# An antibody Fv against an Actinomycetota cupin

A helix-borne histidine, approached by both antibody chains, marks this site on a cupin type-2 domain-containing protein from Actinomycetota. Phenylalanines lie nearby. All structures and binding outcomes here are predictions from modelled complexes, not measurements.

Target: MTDSGPWTVRNLREIDDAAAGHGFGEIQEARFASKELEATRTGLSLQRIKPDRSSAFAHRHREAEEIYVVLSGSGHAHLDGETIELRPLDALRVAPAVVRSFAAGPDGLELLALGAAHPGDAELIPPAG

Starting Fv: VH: EVQLVESGGGLVQPGGSLRLSCAASGFTLSDYYIHWVRQAPGKGLEWVASILQENGITSYADSVKGRFTISADTSKNTAYLQMNSLRAEDTAVYYCARREADDDLFSDLIVIFDYWGQGTLVTVSS VL: DIQMTQSPSSLSASVGDRVTITCRASQSILNFLAWYQQKPGKAPKLLIYSASTLQSGVPSRFSGSRSGTDFTLTISSLQPEDFATYYCQQTVQGITFGQGTKVEIK

Folding the sequences together gives this model.
Amino acid sequence: MTDSGPWTVRNLREIDDAAAGHGFGEIQEARFASKELEATRTGLSLQRIKPDRSSAFAHRHREAEEIYVVLSGSGHAHLDGETIELRPLDALRVAPAVVRSFAAGPDGLELLALGAAHPGDAELIPPAG
Amino acid sequence: EVQLVESGGGLVQPGGSLRLSCAASGFTLSDYYIHWVRQAPGKGLEWVASILQENGITSYADSVKGRFTISADTSKNTAYLQMNSLRAEDTAVYYCARREADDDLFSDLIVIFDYWGQGTLVTVSS
Amino acid sequence: DIQMTQSPSSLSASVGDRVTITCRASQSILNFLAWYQQKPGKAPKLLIYSASTLQSGVPSRFSGSRSGTDFTLTISSLQPEDFATYYCQQTVQGITFGQGTKVEIK
């Protein structure tokens, strides 16, 4: 990657789906924008949980607060055992230590995820079985 | 071309100390975890320690906690393993290995060691 | 701690044979398993990550699969350069390698 200018424009739907590339494509899509935008301080992704599916795993963060914005569809978030219904243009702030995952309704659930960039910040929460 | 070159191995007595170096070229250390993985003669692979250079986060295997310290110097693009209170069971070839650190949750969890050095032998014996 | 158990510990095979190596995790690790090849006197080389995705430059005769907590590395037609020791690895809880499987020429 060469030095970037003072701005970068990319269409998020044209970024490669990392979930498919890592074996989770039947469940979800995840398009991580930091490298495409040459961003160094801000993390951004376009994520989708496919119709009637749930996140492959839950996770939390060490440092980063994250904000999720629902772009389309319906579903719910699971936050430390609590269930929160989601609809378009809901904005959800999640403190770092909160364990989070998402489940989509019949039309799927599409989200933006935003937070300060902290490489290595995520912790996978192993499934119970 | 990505390369990792270990150095600093040798013969040391029990209770002694040794410092290993892992010199990186072809990539910037700050964007990657560096790991040390060891292999005793005729045995399998055992993970030892890791560092994420950008923020200095480290972790250690239980077998070496309190005795080994991993560190890195970005100005030299080099990671280090300081080994103290060495024991016979620490005898092994020590490899350094690279793992990408990224804001991409899946990449951080899935691809562990894409490049390895050729190793440096540490022998702990009387 | 998550234990990784490989089987067999060694096997003998001829060039052209189909070879299967298995690795079992003591609890779920999803797709977070990698396979490495190590030749004598050499560093390990990454073959497969995410249980089934081939690393760049790895021949297509190598493949990986998962069924629950059981993972399989398959070499569809063994070649002379494939005689080596193979290790699986997980990263969900710490970093743990299997004990290794040595593939020897018959």

Numbering is sequential along each chain. Each variant is compared with the reference, the best design so far.

## The long heavy-chain loop and its neighbours

Problem: Heavy-chain I57 grazes target R62, while heavy-chain D108 hydrogen-bonds to the target G120 backbone. Does I57V/D108E sacrifice predicted binding strength?

Solution: No, strength is roughly preserved, and the reference stays. V57 remains peripheral and E108 loses the bond. That bond may be dispensable, or offset by a new one between heavy-chain D103 and target S34.

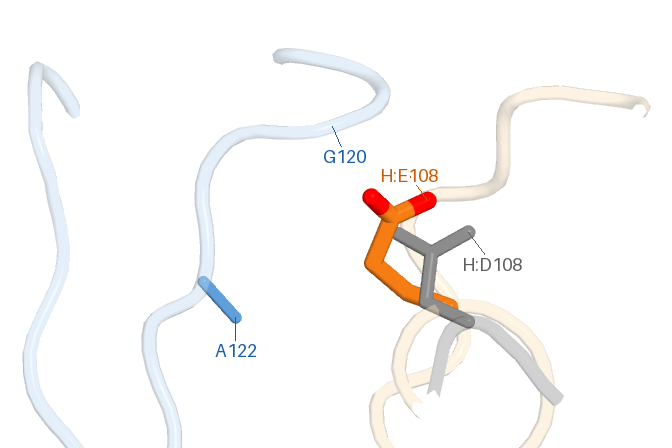
Heavy-chain D108E near target G120 and A122, with the old side chain gray, the new one orange and target residues blue. Each close-up shows one of several predicted models, with close polar atoms joined by dashes; the text counts only contacts that most of the models share.

Problem: Heavy-chain D108 bonds to target G120, and light-chain S28 brushes target P127. For predicted binding, is D108N/S28R an upgrade or a downgrade?

Solution: Neither; a sideways move, not adopted. N108 keeps the bond, suggesting that it needs no charge, and R28 only skims target P127 and G129.

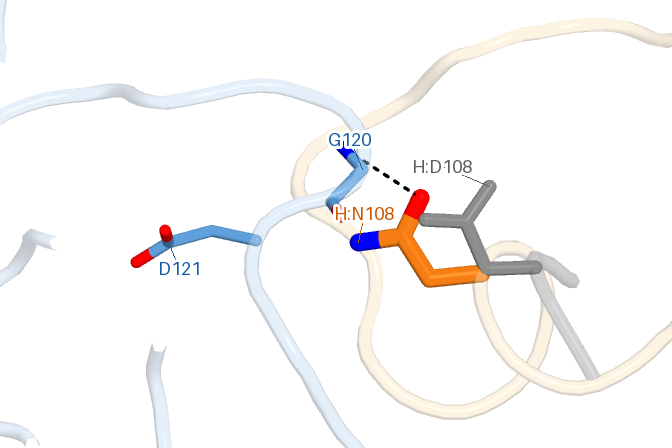
Heavy-chain D108N beside target G120 and D121.

Problem: Heavy-chain E54 rests on target P119, and heavy-chain F106 nestles among target A19, H22, F24, F32 and F57. Good or bad for predicted binding: E54S/F106R?

Solution: Very bad, and no reliable complex emerges. Putting a charge in that largely nonpolar pocket is the likely cause, though E54S may contribute.

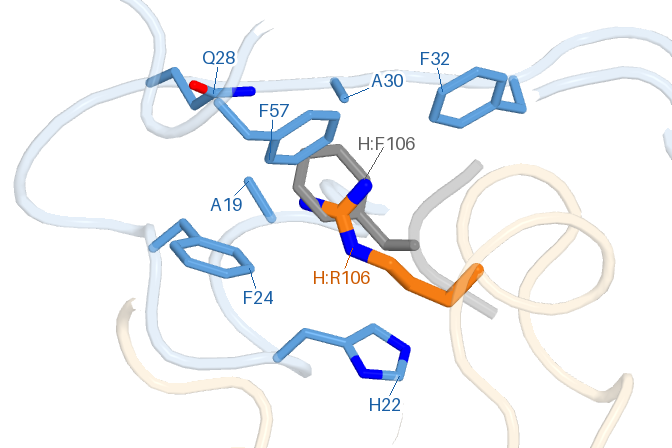
Heavy-chain F106R among target A19, H22, F24, F32 and F57.

Problem: Heavy-chain D103 lightly touches target F32, S34 and nearby residues; heavy-chain V111 has no lasting contact. Does D103G/V111G sacrifice modelled strength?

Solution: No, it is about the same, and the reference stands. G103 grazes target F32 and P119, and G111 stays clear. Neither original side chain seems essential here.

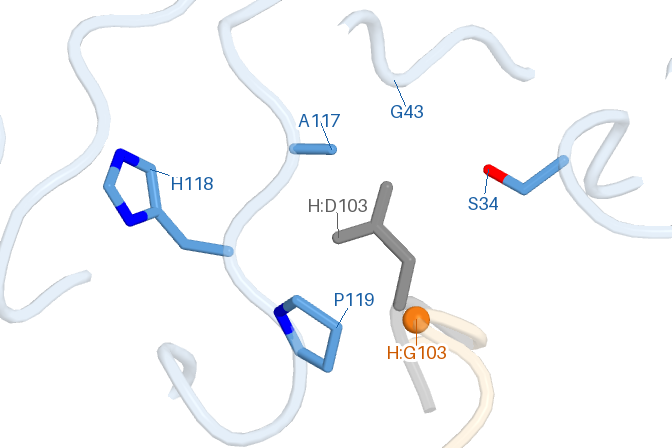
Heavy-chain D103G near target S34, H118 and P119.

## Light-chain loops and heavy-chain flanks

Problem: Heavy-chain D104 lies against target F32, while light-chain F32 contacts target F24, F57 and L124. Is D104F/F32W a predicted upgrade or downgrade?

Solution: A steep downgrade, with no dependable binding arrangement. Either larger side chain could crowd the interface.

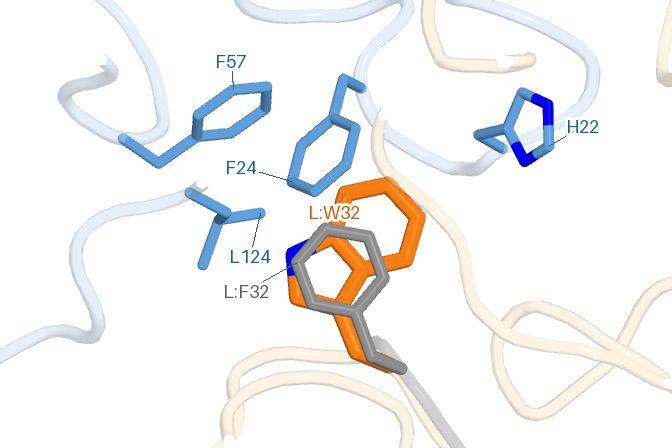
Light-chain F32W beside target F24, F57 and L124.

Problem: Heavy-chain Y33 brushes target G120, and light-chain F32 sits on target F24, F57 and L124. Good or bad for computed binding: Y33H/F32E?

Solution: Very bad, again without a credible complex. Glutamate probably suits this greasy patch poorly. Together with the tryptophan variant, this suggests a need for phenylalanine's size and hydrophobicity, although neither swap is tested alone.

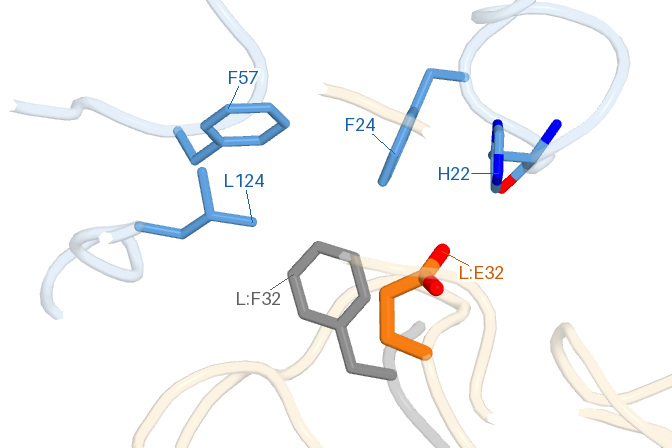
Light-chain F32E beside target F24, F57 and L124.

Problem: Heavy-chain I57 and light-chain T53 just reach target R62 and G21, respectively. Does I57R/T53N sacrifice predicted strength?

Solution: No, strength improves, and this becomes the reference. R57 lies against target R62 despite their like charges and hydrogen-bonds to the target G120 backbone. N53 bonds to the target G21 backbone. Glycines leave their backbone accessible, so either new bond could explain the gain.

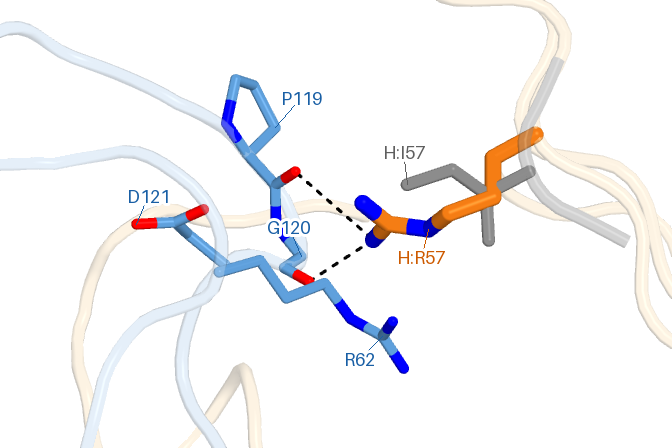
Heavy-chain I57R near target R62, P119 and G120.

## The polar edges

Problem: Heavy-chain A101 makes no steady contact, while heavy-chain D102 forms a salt bridge with target K35. For modelled binding, is A101G/D102S an upgrade or a downgrade?

Solution: A downgrade. S102 merely grazes the lysine, and heavy-chain E100 loses its own bridge to it. Heavy-chain D103 also releases target S34. Glycine may loosen the loop, spreading the damage.

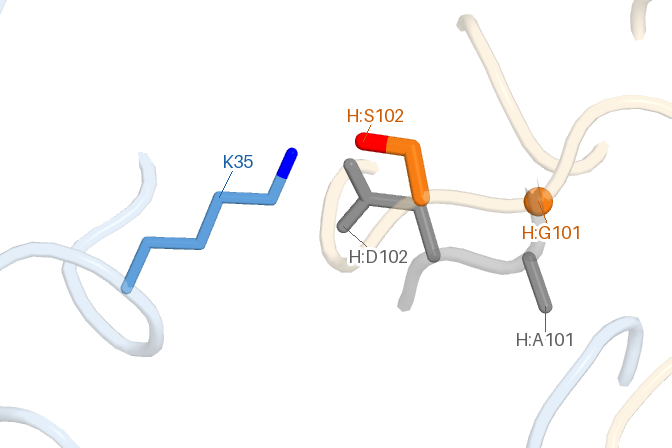
Heavy-chain A101G/D102S near target K35.

Problem: Heavy-chain D103 now hydrogen-bonds to target S34, and light-chain N31 bonds to the target H22 backbone while touching target F24. Good or bad for expected binding: D103S/N31Y?

Solution: Bad. Both bonds vanish, although Y31 still meets target F24. Since position 103 tolerates glycine in an earlier variant, losing the asparagine may matter more.

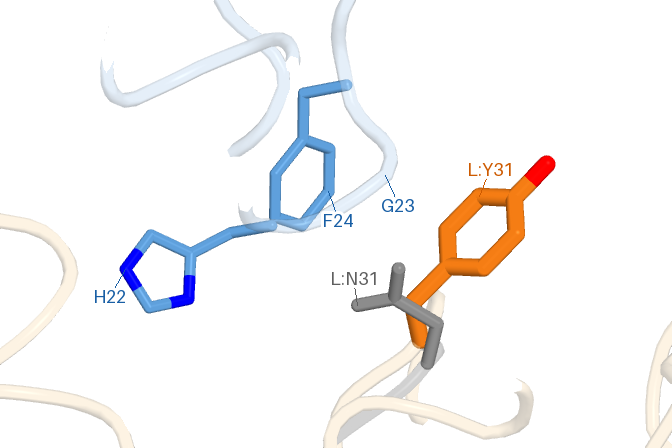
Light-chain N31Y beside target H22, G23 and F24.

Problem: Heavy-chain N55 skims target P119, and heavy-chain D104 leans on target F32. Does N55A/D104S sacrifice predicted strength?

Solution: Yes, strength is sacrificed. A55 loses contact, while S104 keeps it. Heavy-chain E100 and D102 both lose their bridges to target K35, hinting at a shifted loop.

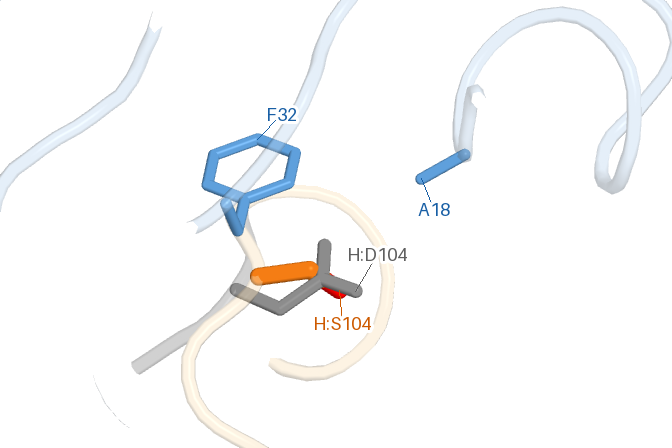
Heavy-chain D104S near target A18 and F32.

Problem: Heavy-chain D102 pairs with target K35, and heavy-chain I110 presses on target H22. Is D102S/I110Q a predicted upgrade or downgrade?

Solution: An upgrade, and the new reference. S102 makes a backbone-to-backbone hydrogen bond with target G120, the retained heavy-chain A101 settles on target P119, and Q110 only brushes the histidine. Heavy-chain E100 keeps its salt bridge. D102S fares worse alongside A101G, so its value apparently depends on context, or the gain comes from I110Q.

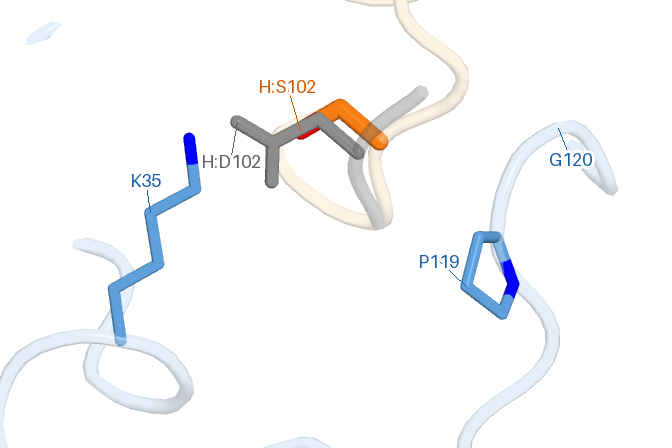
Heavy-chain D102S near target K35, P119 and G120.

## The aromatic face

Problem: Heavy-chain S102 bonds to target G120, and heavy-chain F106 now contacts target A18, A19, H22, F24, Q28, A30, F32 and F57. Good or bad for predicted binding: S102Q/F106L?

Solution: Very bad. Q102 loses the backbone bond, and L106 no longer reaches target Q28, A30 or F32. Leucine probably underfills the pocket, though both swaps may hurt.

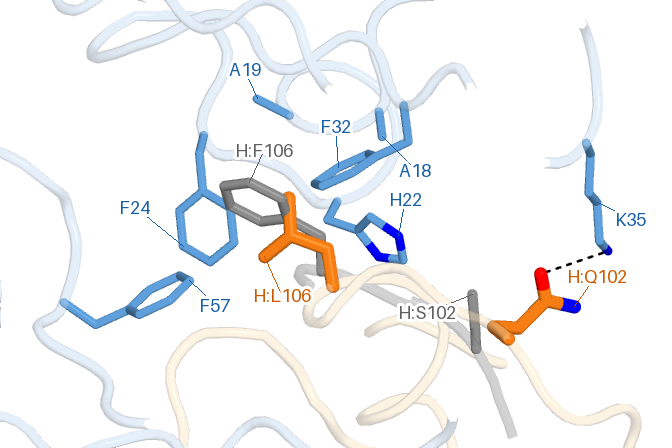
Heavy-chain S102Q/F106L near target H22, F24, F32, K35 and F57.

Problem: Heavy-chain L105 contacts target F32, F57 and H59, while heavy-chain S107 hydrogen-bonds to target H22. Does L105M/S107A sacrifice computed strength?

Solution: No, strength improves, and both swaps enter the reference. M105 keeps target F57 and H59 and trades F32 for A122, while A107 gives up the bond. Flexible methionine may fit better, but the contacts offer no clear explanation.

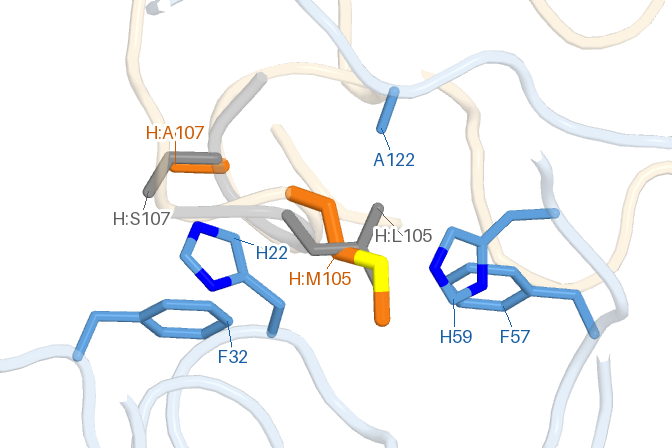
Heavy-chain L105M/S107A near target H22, F32, F57, H59 and A122.

Problem: Heavy-chain D108 now only skirts target G120 and A122, and light-chain L30 contacts target F24, F57 and P127. For predicted binding, is D108E/L30F an upgrade or a downgrade?

Solution: A downgrade. E108 rests on target G120 and F30 adds target L124, but light-chain Y49 leaves target H22. Since an earlier variant tolerates D108E, the bulkier F30 may be displacing the light chain.

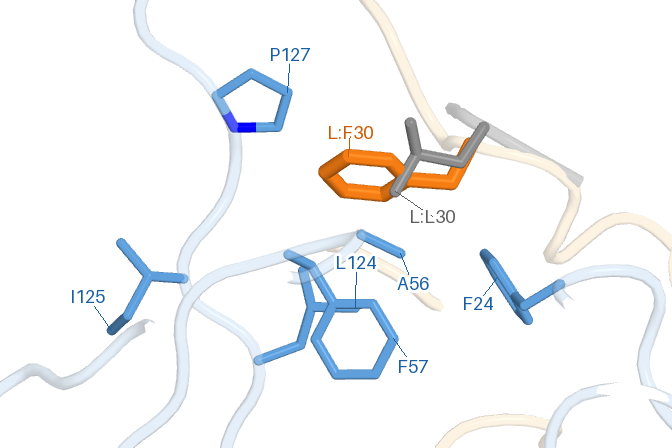
Light-chain L30F among target F24, F57, L124 and P127.

## What the target wants

The best design carries heavy-chain I57R/D102S/L105M/S107A/I110Q and light-chain T53N. It is predicted to bind far better than the start, with a confidently modelled interface.

Final Fv: VH: EVQLVESGGGLVQPGGSLRLSCAASGFTLSDYYIHWVRQAPGKGLEWVASILQENGRTSYADSVKGRFTISADTSKNTAYLQMNSLRAEDTAVYYCARREASDDMFADLQVIFDYWGQGTLVTVSS VL: DIQMTQSPSSLSASVGDRVTITCRASQSILNFLAWYQQKPGKAPKLLIYSASNLQSGVPSRFSGSRSGTDFTLTISSLQPEDFATYYCQQTVQGITFGQGTKVEIK

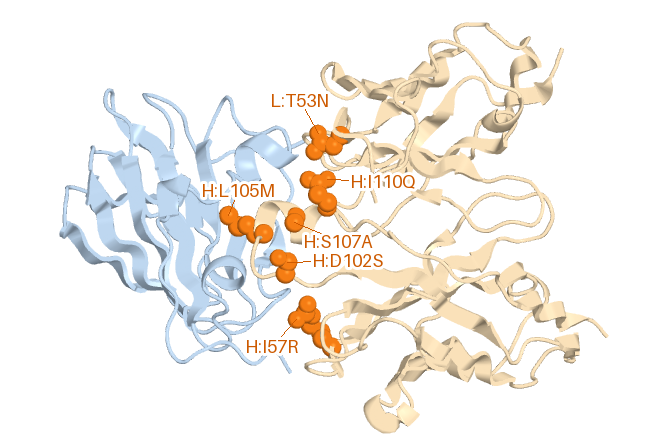
The final complex, with the target pale blue, the binder pale orange and changed side chains as orange spheres.

The predictions favor a closely fitted hydrophobic centre. Heavy-chain F106 fills the pocket bounded by target H22, F24, F32 and F57. Light-chain F32 and L30, with heavy-chain M105 and L109, supply nonpolar packing around target F57.

Around that centre, they favor polar groups that reach the target backbone: heavy-chain R57 and the S102 main chain at G120, light-chain N53 at G21 and light-chain N31 at H22. An acidic heavy-chain E100 is worth keeping opposite target K35.

Because the swaps come in pairs, individual blame is uncertain. Still, the models argue against charging or resizing either central phenylalanine, enlarging light-chain L30 or N31, and replacing heavy-chain A101 or D104.